Reshaping a nanobody against a bacterial beta-barrel protein

How can a binder hold a surface where greasy side chains lie among amides and acids? Covering the former releases water favorably, but burying the latter is costly unless they find polar partners. This site on an outer membrane beta-barrel protein from a Gemmatimonadota bacterium poses that problem. Structures and binding effects here are model predictions, so experiments might show something different.

Target: MRTVLFAALLAATVPTLASAQGGSFETTLGGGVTIPMGNTADLYETGFHGAASIGYRALDSKVAFKLHASLHRLNQDAFTDAHANVFAAFVRADLDVSPMAYVIGGVGIVRNENQAVVSGVRFTNTNSDPAMTAGMGIRFGKNLFAEGRLMYGFGDPKSTLIPITVGLRF

Starting nanobody: QVQLVESGGGLVQAGGSLRLSCAASGITFYIYPMAWYRQDPGKQRALVARISPFGFPDYDDSVKGRFTISRDNAKNTVHLQMNSLKPEDTAVYYCNADFRKRRANYWGQGTQVTVSS

Folding the sequences together gives this model.
């Protein structure tokens, strides 16, 4: 109870401090589909993700800087019960190109956890790789957004995912 | 041109070991499920072991605990370590790359394994 209240008070004070410094904090929550491309599509089916970000925009700036995290679940069709969990974290810059549209660029890491159950035995393969992202989005309605982005992992093998996210801005 | 080239077969006494190797060329190896099949005279090829692109193995019950499949994506090779060999393991062993999404199914020429009493 007190831990939840303390966290709520901290969350409520962060946007206030940014406003006093002439900028604003931006927070998003969203989810959607994750579409594998190229050779990655040979390994995975289209999956789903959830995502969250916290960011800062200086007063009158067209650029917001964000920390963005997402968790993706993708199935494989090579073995029964095979799937991947992909955790991704990025430092992003979002550049407004109109009142409603923005472009996305960023760098970060992806952590791939591939799992399968084969003949009653669970197997796990985990790797973490540097990654980049680029994309675009729109803001619409009072608090809504939609964005599509490339999520490119530089591992061996390289990975190519296209998350399409809809969600809420706060 | 796709090629799968098996090696490592031969004659061994019961209880012995062999290591089969398969070198692949002409494919994007790391996306392919790989497998070893065996063929007895007059019979269809039967799965012995398979390994996913992610290195997750699956074995026929008759070889579990005795055979180990592995792959090296950097060298484009797949291996079958065959331990505790029995005369019943005598067959021609084939390397296979089968990937339904690309409608691709490739076979090597086979390598003879003979286990004597």
């Amino acid at each position: 109870m007190r831990t939840v209240l303390f966290a709520a008070l901290l969350a409520a004070t962060v946007p206030t401090l940014a406003s006093a410094q002439g900028g604003s904090f931006e927070t998003t929550l969203g989810g959607g589909v994750t579409i594998p491309m190229g050779n990655t599509a040979d390994l995975y089916e289209t999956g789903f993700h959830g995502a969250a970000s916290i960011g800062y925009r200086a007063l009158d700036s067209k650029v917001a800087f964000k920390l963005h995290a997402s968790l993706h679940r993708l199935n494989q069709d090579a073995f029964t019960d095979a799937h991947a969990n992909v955790f991704a974290a990025f430092v992003r810059a979002d550049l407004d190109v109109s009142p409603m549209a923005y472009v996305i660029g960023g760098v970060g890491i992806v952590r791939n956890e591939n799992q399968a159950v084969v003949s009653g035995v669970r197997f796990t393969n985990t790797n973490s790789d540097p990654a980049m992202t680029a994309g675009m989005g729109i803001r619409f309605g009072k608090n809504l957004f939609a964005e599509g982005r490339l999520m490119y992992g530089f591992g061996d093998p390289k990975s190519t995912l296209i998350p399409i996210t809809v969600g809420l801005r706060f | 041109q796709v090629q799968l080239v098996e090696s490592g077969g031969g004659l061994v006494q019961a209880g012995g070991s062999l290591r089969l190797s398969c070198a692949a060329s002409g494919i994007t190896f790391y996306i392919y499920p790989m497998a070893w099949y065996r063929q007895d005279p007059g019979k269809q090829r039967a799965l012995v072991a398979r390994i996913s692109p992610f290195g997750f193995p699956d074995y026929d019950d008759s070889v579990k605990g005795r055979f180990t499949i592995s792959r090296d994506n950097a060298k484009n090779t797949v291996h079958l370590q065959m331990n505790s060999l029995k005369p019943e393991d005598t067959a021609v062993y084939y390397c296979n790359a089968d990937f339904r999404k690309r409608r691709a199914n490739y076979w090597g020429q086979g390598t003879q394994v003979t286990v004597s009493s």

Numbering is sequential along each chain, with no antibody scheme. Every replacement is in the binder, and each candidate is compared with the parent, the best design so far.

1. Is R50L/I51F/F56G a stronger binder than the parent? Result: No, it is predicted to be weaker. In the parent's CDR2 loop, Arg50 touches target Phe79, Ile51 has no steady contact, and Phe56 lies across target Asn114 to Ala116 and Phe123 to Asn125. Glycine leaves no side chain to cover those strands, a plausible cost, though the candidate has no reliable pose to inspect.

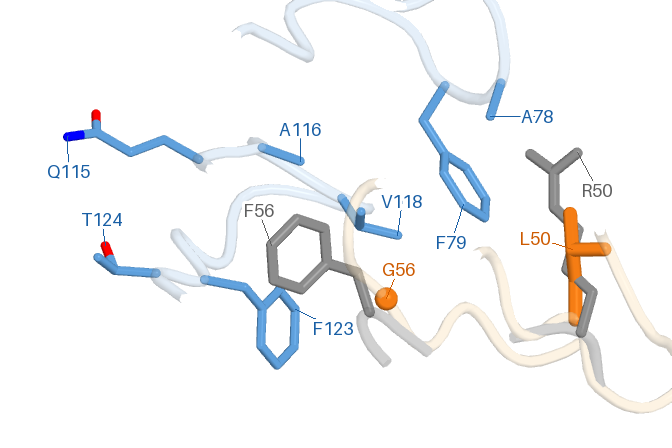
F56G and R50L are overlaid on the parent's pose near target Phe79, Ala116 and Phe123, with old side chains gray, new ones orange and target residues blue. These views use one predicted model apiece and draw its polar contacts as dashes; the discussion ignores those that don't recur across predictions.

2. How would R50I/F54Y/F56D change the interaction? Result: It would weaken it greatly, by prediction, leaving the pose uncertain. Binder Phe54 normally nestles among target Leu43, Tyr44, Gln76 and Asn114, its backbone hydrogen-bonding to Asn125. An added hydroxyl may crowd that space, while aspartate at 56 would put charge against a partly nonpolar surface.

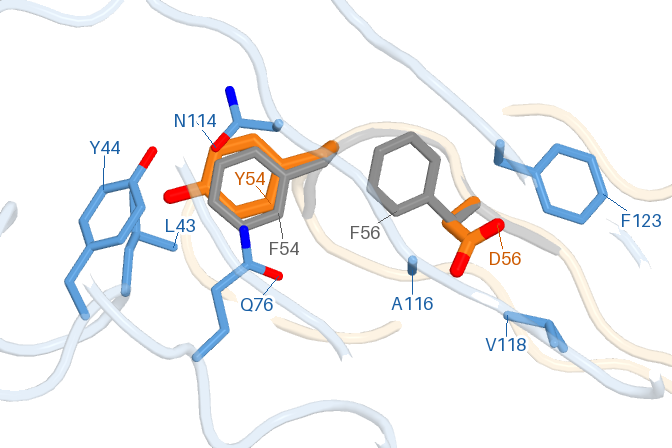
F56D and F54Y are overlaid on the parent's pose near target Leu43, Tyr44 and Phe123.

3. Is Y30S/R50F/S52F expected to increase affinity? Result: No, a decrease is expected, and no dependable pose emerges. The parent's Tyr30, in CDR1, hydrogen-bonds to target Asn39 and rests on Pro157, a reach serine probably lacks. The new rings at 50 and 52 might also crowd target Phe79.

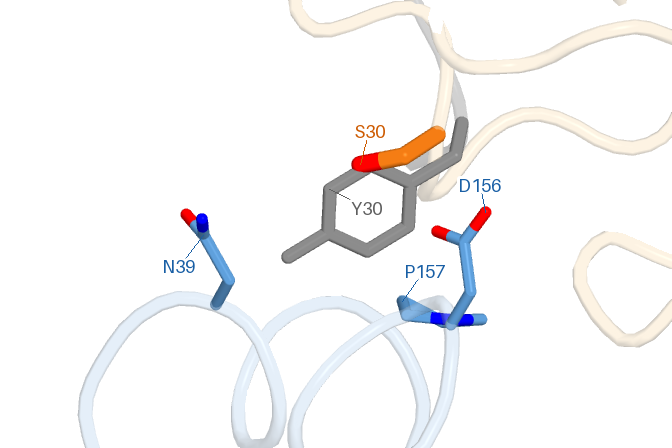
Y30S is shown near target Asn39 and Pro157.

4. Is T28I/P33M likely to hurt the interaction? Result: Yes, it likely does, and the model cannot place the candidate with confidence. In the parent's CDR1, Thr28 only grazes target Asn39 and Pro33 has no steady partner, so contacts do not explain the decline.

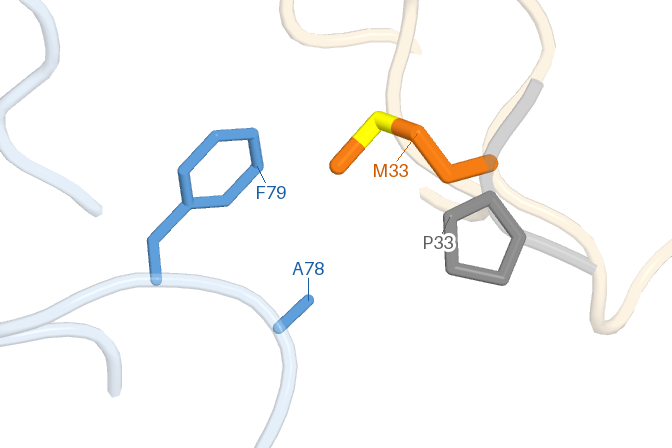
P33M is shown near target Ala78 and Phe79.

5. Is Y30H/F99S a stronger binder than the parent? Result: Yes, it is predicted to be stronger, and becomes the parent. Histidine keeps target Pro157 but loses Asn39, serine in CDR3 gives up Phe99's contact with target Asp42, and binder Phe56 leaves Thr124. These losses do not explain the gain, although removing a greasy ring from beside an acid could help.

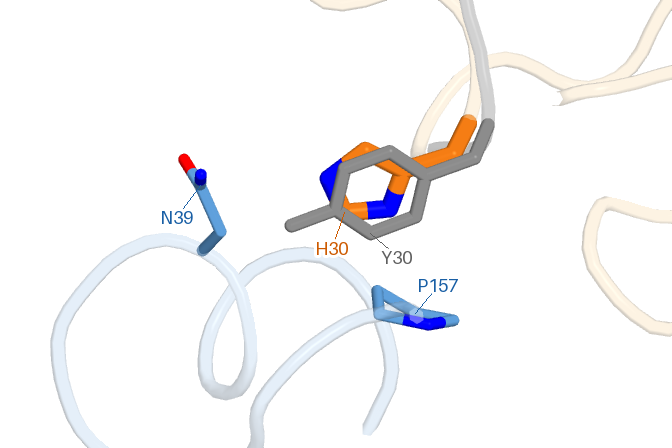
Y30H is shown near target Asn39 and Pro157.

6. How would I31Q/K101M change the interaction? Result: The model predicts a large weakening, with no trustworthy pose. Binder Ile31 sits against target Asn39, Asp42 and Leu43, while Lys101 hydrogen-bonds to the backbone of Ala41 and Tyr44 and pairs with Glu45. Methionine cannot supply the lysine's charged amino group, and glutamine may suit Leu43 poorly.

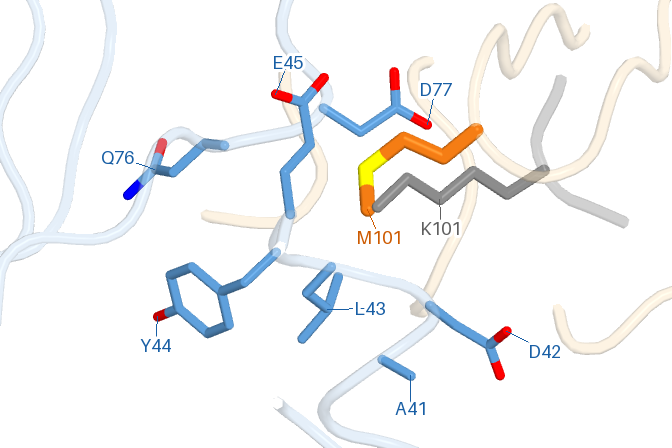
K101M is shown near target Ala41, Asp42, Tyr44 and Glu45.

7. Is F54M/F56E expected to increase affinity? Result: No, a large decrease is expected, and the pose is unresolved. The binder gives up both the ring beside target Leu43 and Tyr44 and the ring on Ala116 and Phe123. A flexible methionine and a charged glutamate probably imitate those flat, nonpolar faces badly.

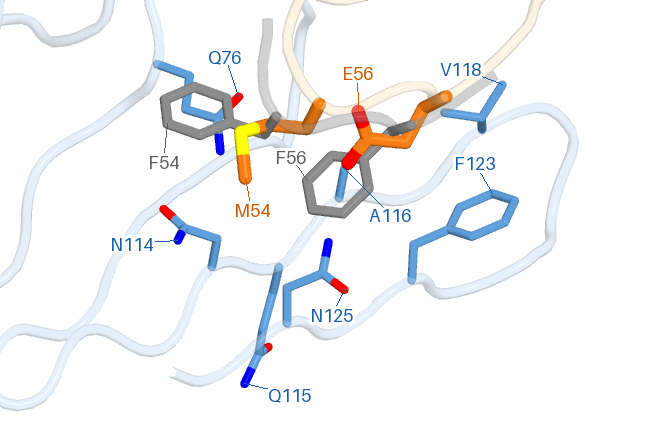
F56E and F54M are shown near target Gln76, Asn114 and Phe123.

8. Is I31S/F56V/D58Y likely to hurt the interaction? Result: Yes, it likely hurts badly, leaving no credible pose. Serine and valine offer less surface to target Leu43 and Phe123, respectively. Binder Asp58, which touches target Val118 and hydrogen-bonds to Ser119, also becomes a bulky ring. Any of these could be responsible.

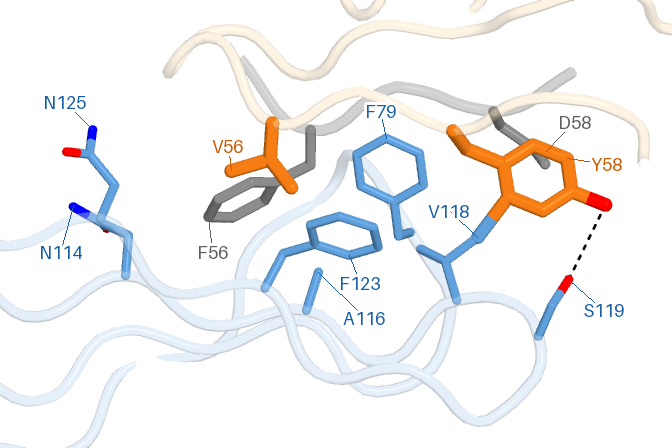
F56V and D58Y are shown near target Val118, Ser119 and Phe123.

9. Is H30Y a stronger binder than the parent? Result: Yes, it is predicted to be stronger, and is carried forward. Where histidine touches only target Pro157, tyrosine also reaches Leu43 and restores the hydrogen bond to Asn39. Its longer, hydroxyl-tipped ring seems to suit this mixed patch. The new parent differs from the start only by F99S, which points to serine as the source of candidate 5's gain.

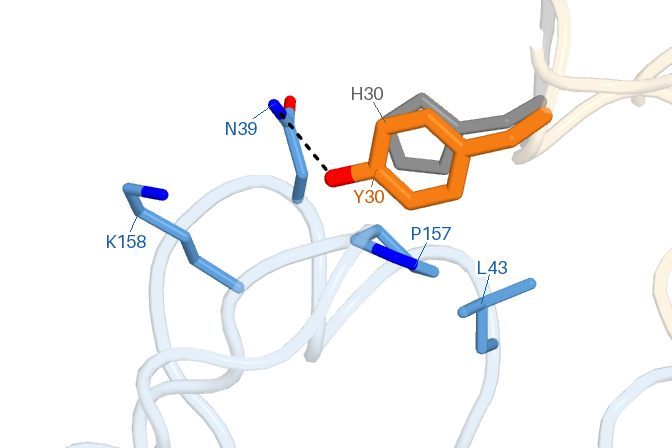
H30Y is shown near target Asn39, Leu43 and Pro157.

10. How would T28I change the interaction? Result: It likely would not change it, so the parent stays. Isoleucine settles against target Asn39, which threonine merely brushes, but hydrocarbon against a polar amide may earn little.

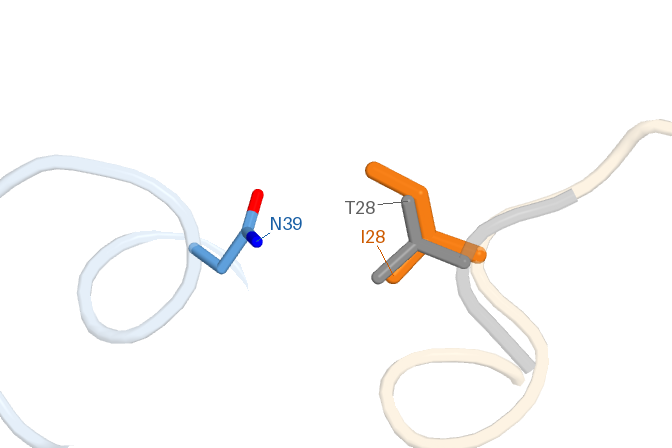
T28I is shown near target Asn39.

11. Is R50L/F54H/D58Y expected to increase affinity? Result: No, a large decrease is expected, with the pose in doubt. Histidine brings polarity to Phe54's place beside target Leu43 and Tyr44. The other replacements remove charges from binder residues touching Phe79 and may break Asp58's hydrogen bond to Ser119. Their effects cannot be separated.

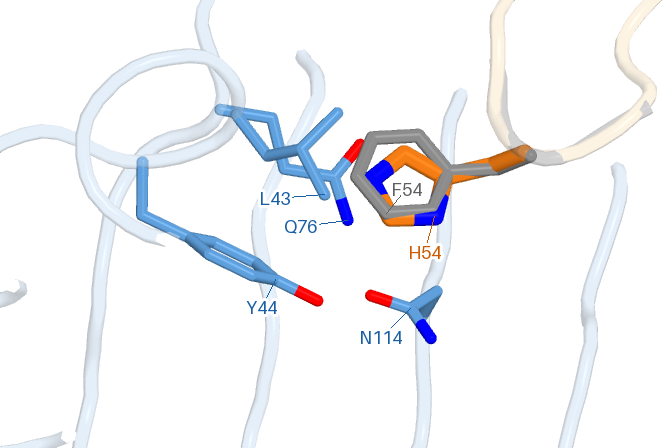
F54H is overlaid on the parent's pose near target Leu43, Tyr44, Gln76 and Asn114.

12. Is R50L/S52N/F54L likely to hurt the interaction? Result: Yes, a severe loss is predicted, without a settled pose. Binder Arg50 and Ser52 both border target Phe79, where asparagine needs more room than serine. Leucine keeps position 54 nonpolar, yet every candidate altering it has fared poorly, so phenylalanine's shape may matter, though it is never replaced alone.

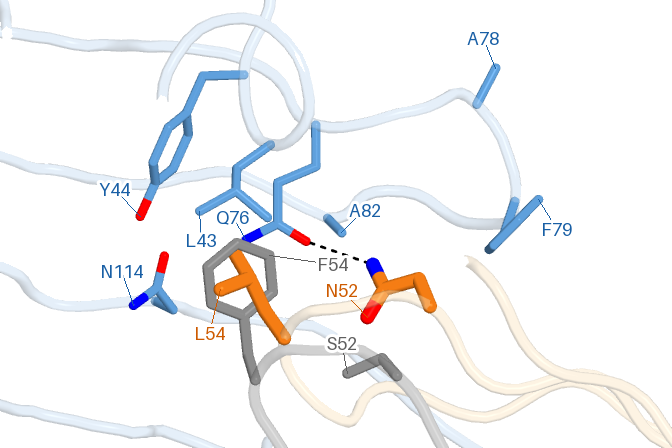
F54L and S52N are shown near target Leu43, Tyr44 and Phe79.

13. Is P53M a stronger binder than the parent? Result: No, it is predicted to be equivalent, and is not kept. Proline and methionine both touch target Leu43, suggesting that either nonpolar side chain serves this CDR2 position.

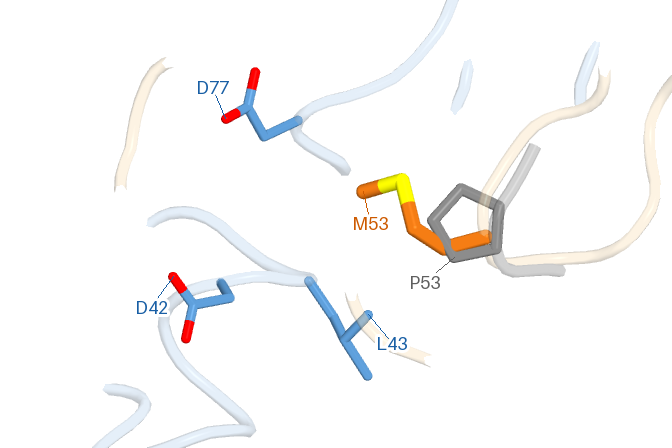
P53M is shown near target Asp42, Leu43 and Asp77.

14. How would T28I/P33M/D98N change the interaction? Result: It is predicted to strengthen it, making this the parent. Binder Ile28 rests on target Asn39, and Met33 gains Phe79 as Arg50 loses it. Asn98 has no steady target contact, but removes a negative charge from a loop facing acids. Methionine against an aromatic ring is chemically attractive, yet T28I/P33M fared worse on the starting design, so its value may depend on Asn98 or Ser99.

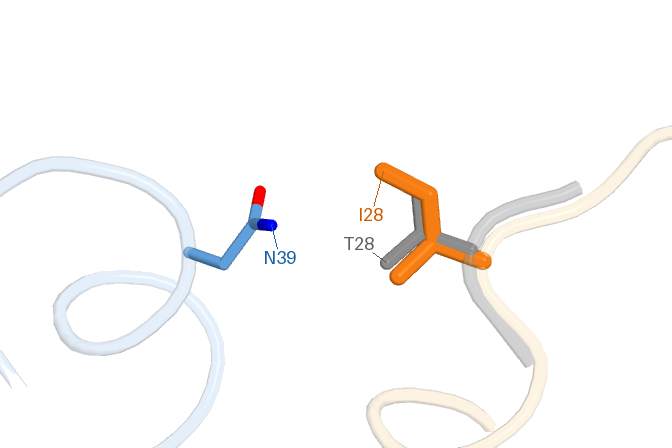
T28I is shown near target Asn39.

15. Is I28G/S52T expected to increase affinity? Result: No, a large decrease is expected. Glycine loses target Asn39, binder Tyr30 slips off Leu43, and threonine still touches Phe79. Since threonine and isoleucine were comparable at 28, the lost Asn39 contact seems an insufficient explanation. Glycine may loosen CDR1, or the added methyl at 52 may fit poorly.

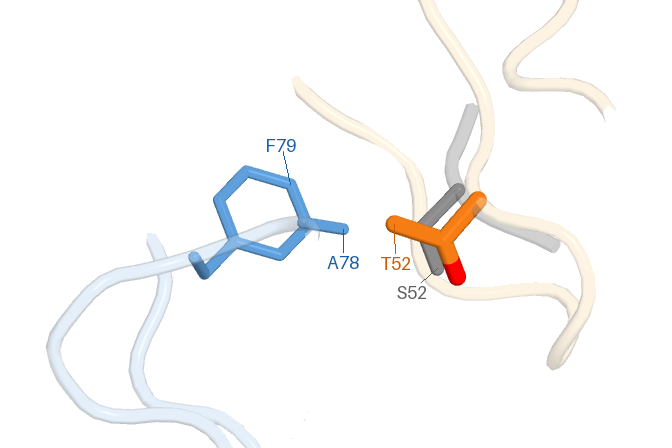
S52T is shown near target Ala78 and Phe79.

16. Is Y30Q/F56R/R100F likely to hurt the interaction? Result: Yes, it is predicted to hurt greatly, and no firm pose is found. The binder loses its rings against target Pro157 and Phe123, and phenylalanine cannot reproduce the salt bridge from Arg100, in CDR3, to target Asp77. Each loss could contribute.

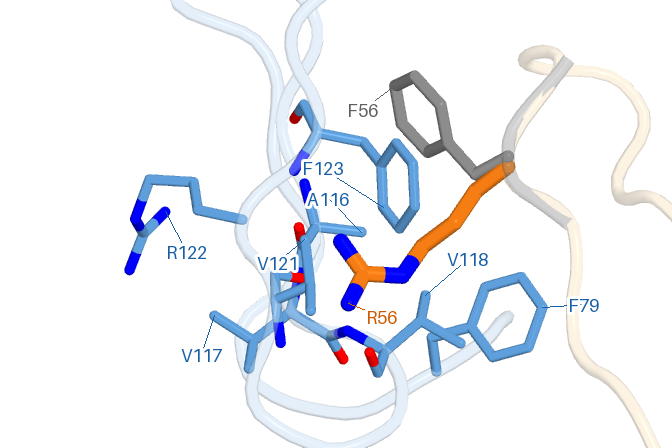
F56R is overlaid on the parent's pose near target Ala116, Val118 and Phe123.

17. Is R100K a stronger binder than the parent? Result: No, the prediction is about equal, so arginine stays. Lysine only skims target Asp77, while binder Arg50 regains Phe79. The salt bridge itself thus appears dispensable, at least while the positive charge remains.

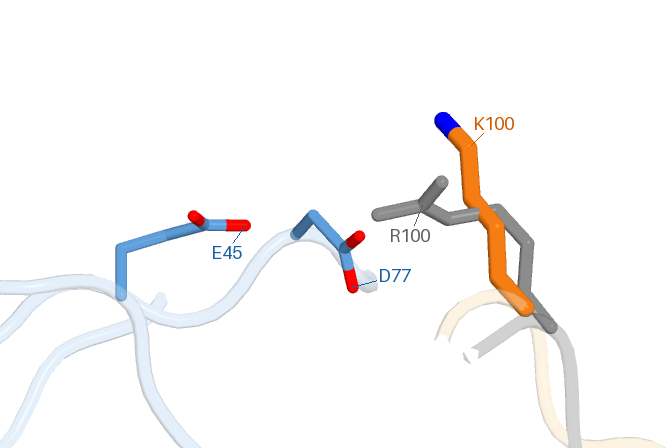
R100K is shown near target Glu45 and Asp77.

18. How would F56H/R100E change the interaction? Result: It would weaken it sharply, by prediction, and the pose becomes unreliable. Glutamate may be repelled by target Asp77, while histidine offers a smaller, more polar ring to the strands around Ala116 and Phe123. Neither is tested alone.

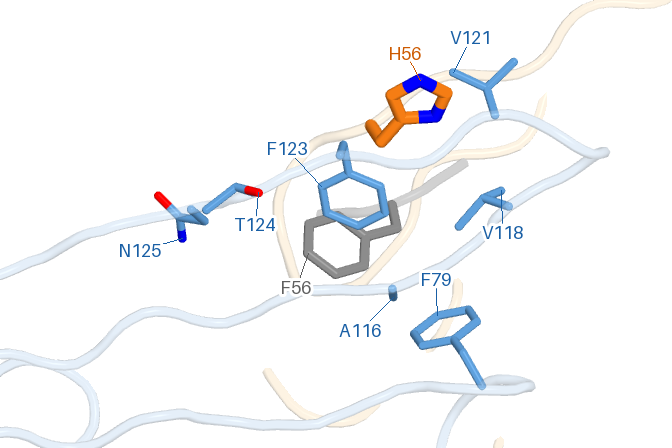
F56H is shown near target Ala116, Val118 and Phe123.

The best design is candidate 14, which carries T28I/P33M/D98N/F99S relative to the start. It is predicted to bind far better, with a confidently modelled interface.

Final nanobody: QVQLVESGGGLVQAGGSLRLSCAASGIIFYIYMMAWYRQDPGKQRALVARISPFGFPDYDDSVKGRFTISRDNAKNTVHLQMNSLKPEDTAVYYCNANSRKRRANYWGQGTQVTVSS

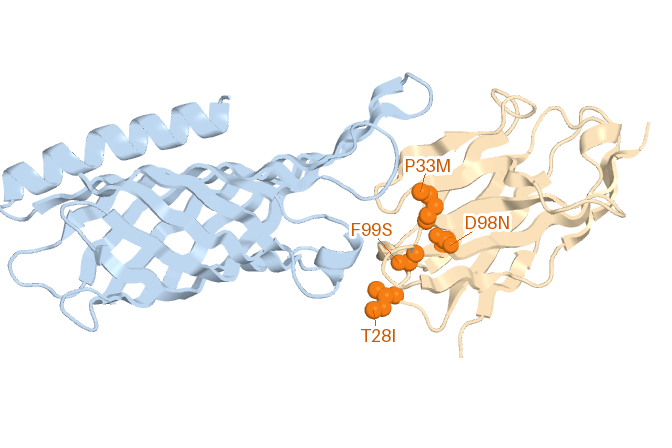
The final complex shows the target in pale blue, the binder in pale orange and the side chains that differ from the start as orange spheres.

What does this target want? The predictions favor keeping binder Phe54 beside target Leu43 and Tyr44, and Phe56 across the strands bearing Ala116 and Phe123, although both lessons come from combined replacements. Tyrosine is favored over histidine at binder position 30, where it spans target Asn39, Leu43 and Pro157. Nonpolar Ile31 and Pro53 cover target Leu43, small Ser52 and Met33 meet Phe79, and Asp58 hydrogen-bonds to Ser119.

Opposite target Asp42, Glu45 and Asp77, the predictions favor positive side chains at binder positions 100 to 102, with serine rather than phenylalanine at 99. Methionine at 33 is favored only in the company of Ile28, Asn98 and Ser99. The modelled results argue against combinations that replace Phe54 or Phe56, enlarge Ser52, make position 50 hydrophobic or strip positive charge from CDR3.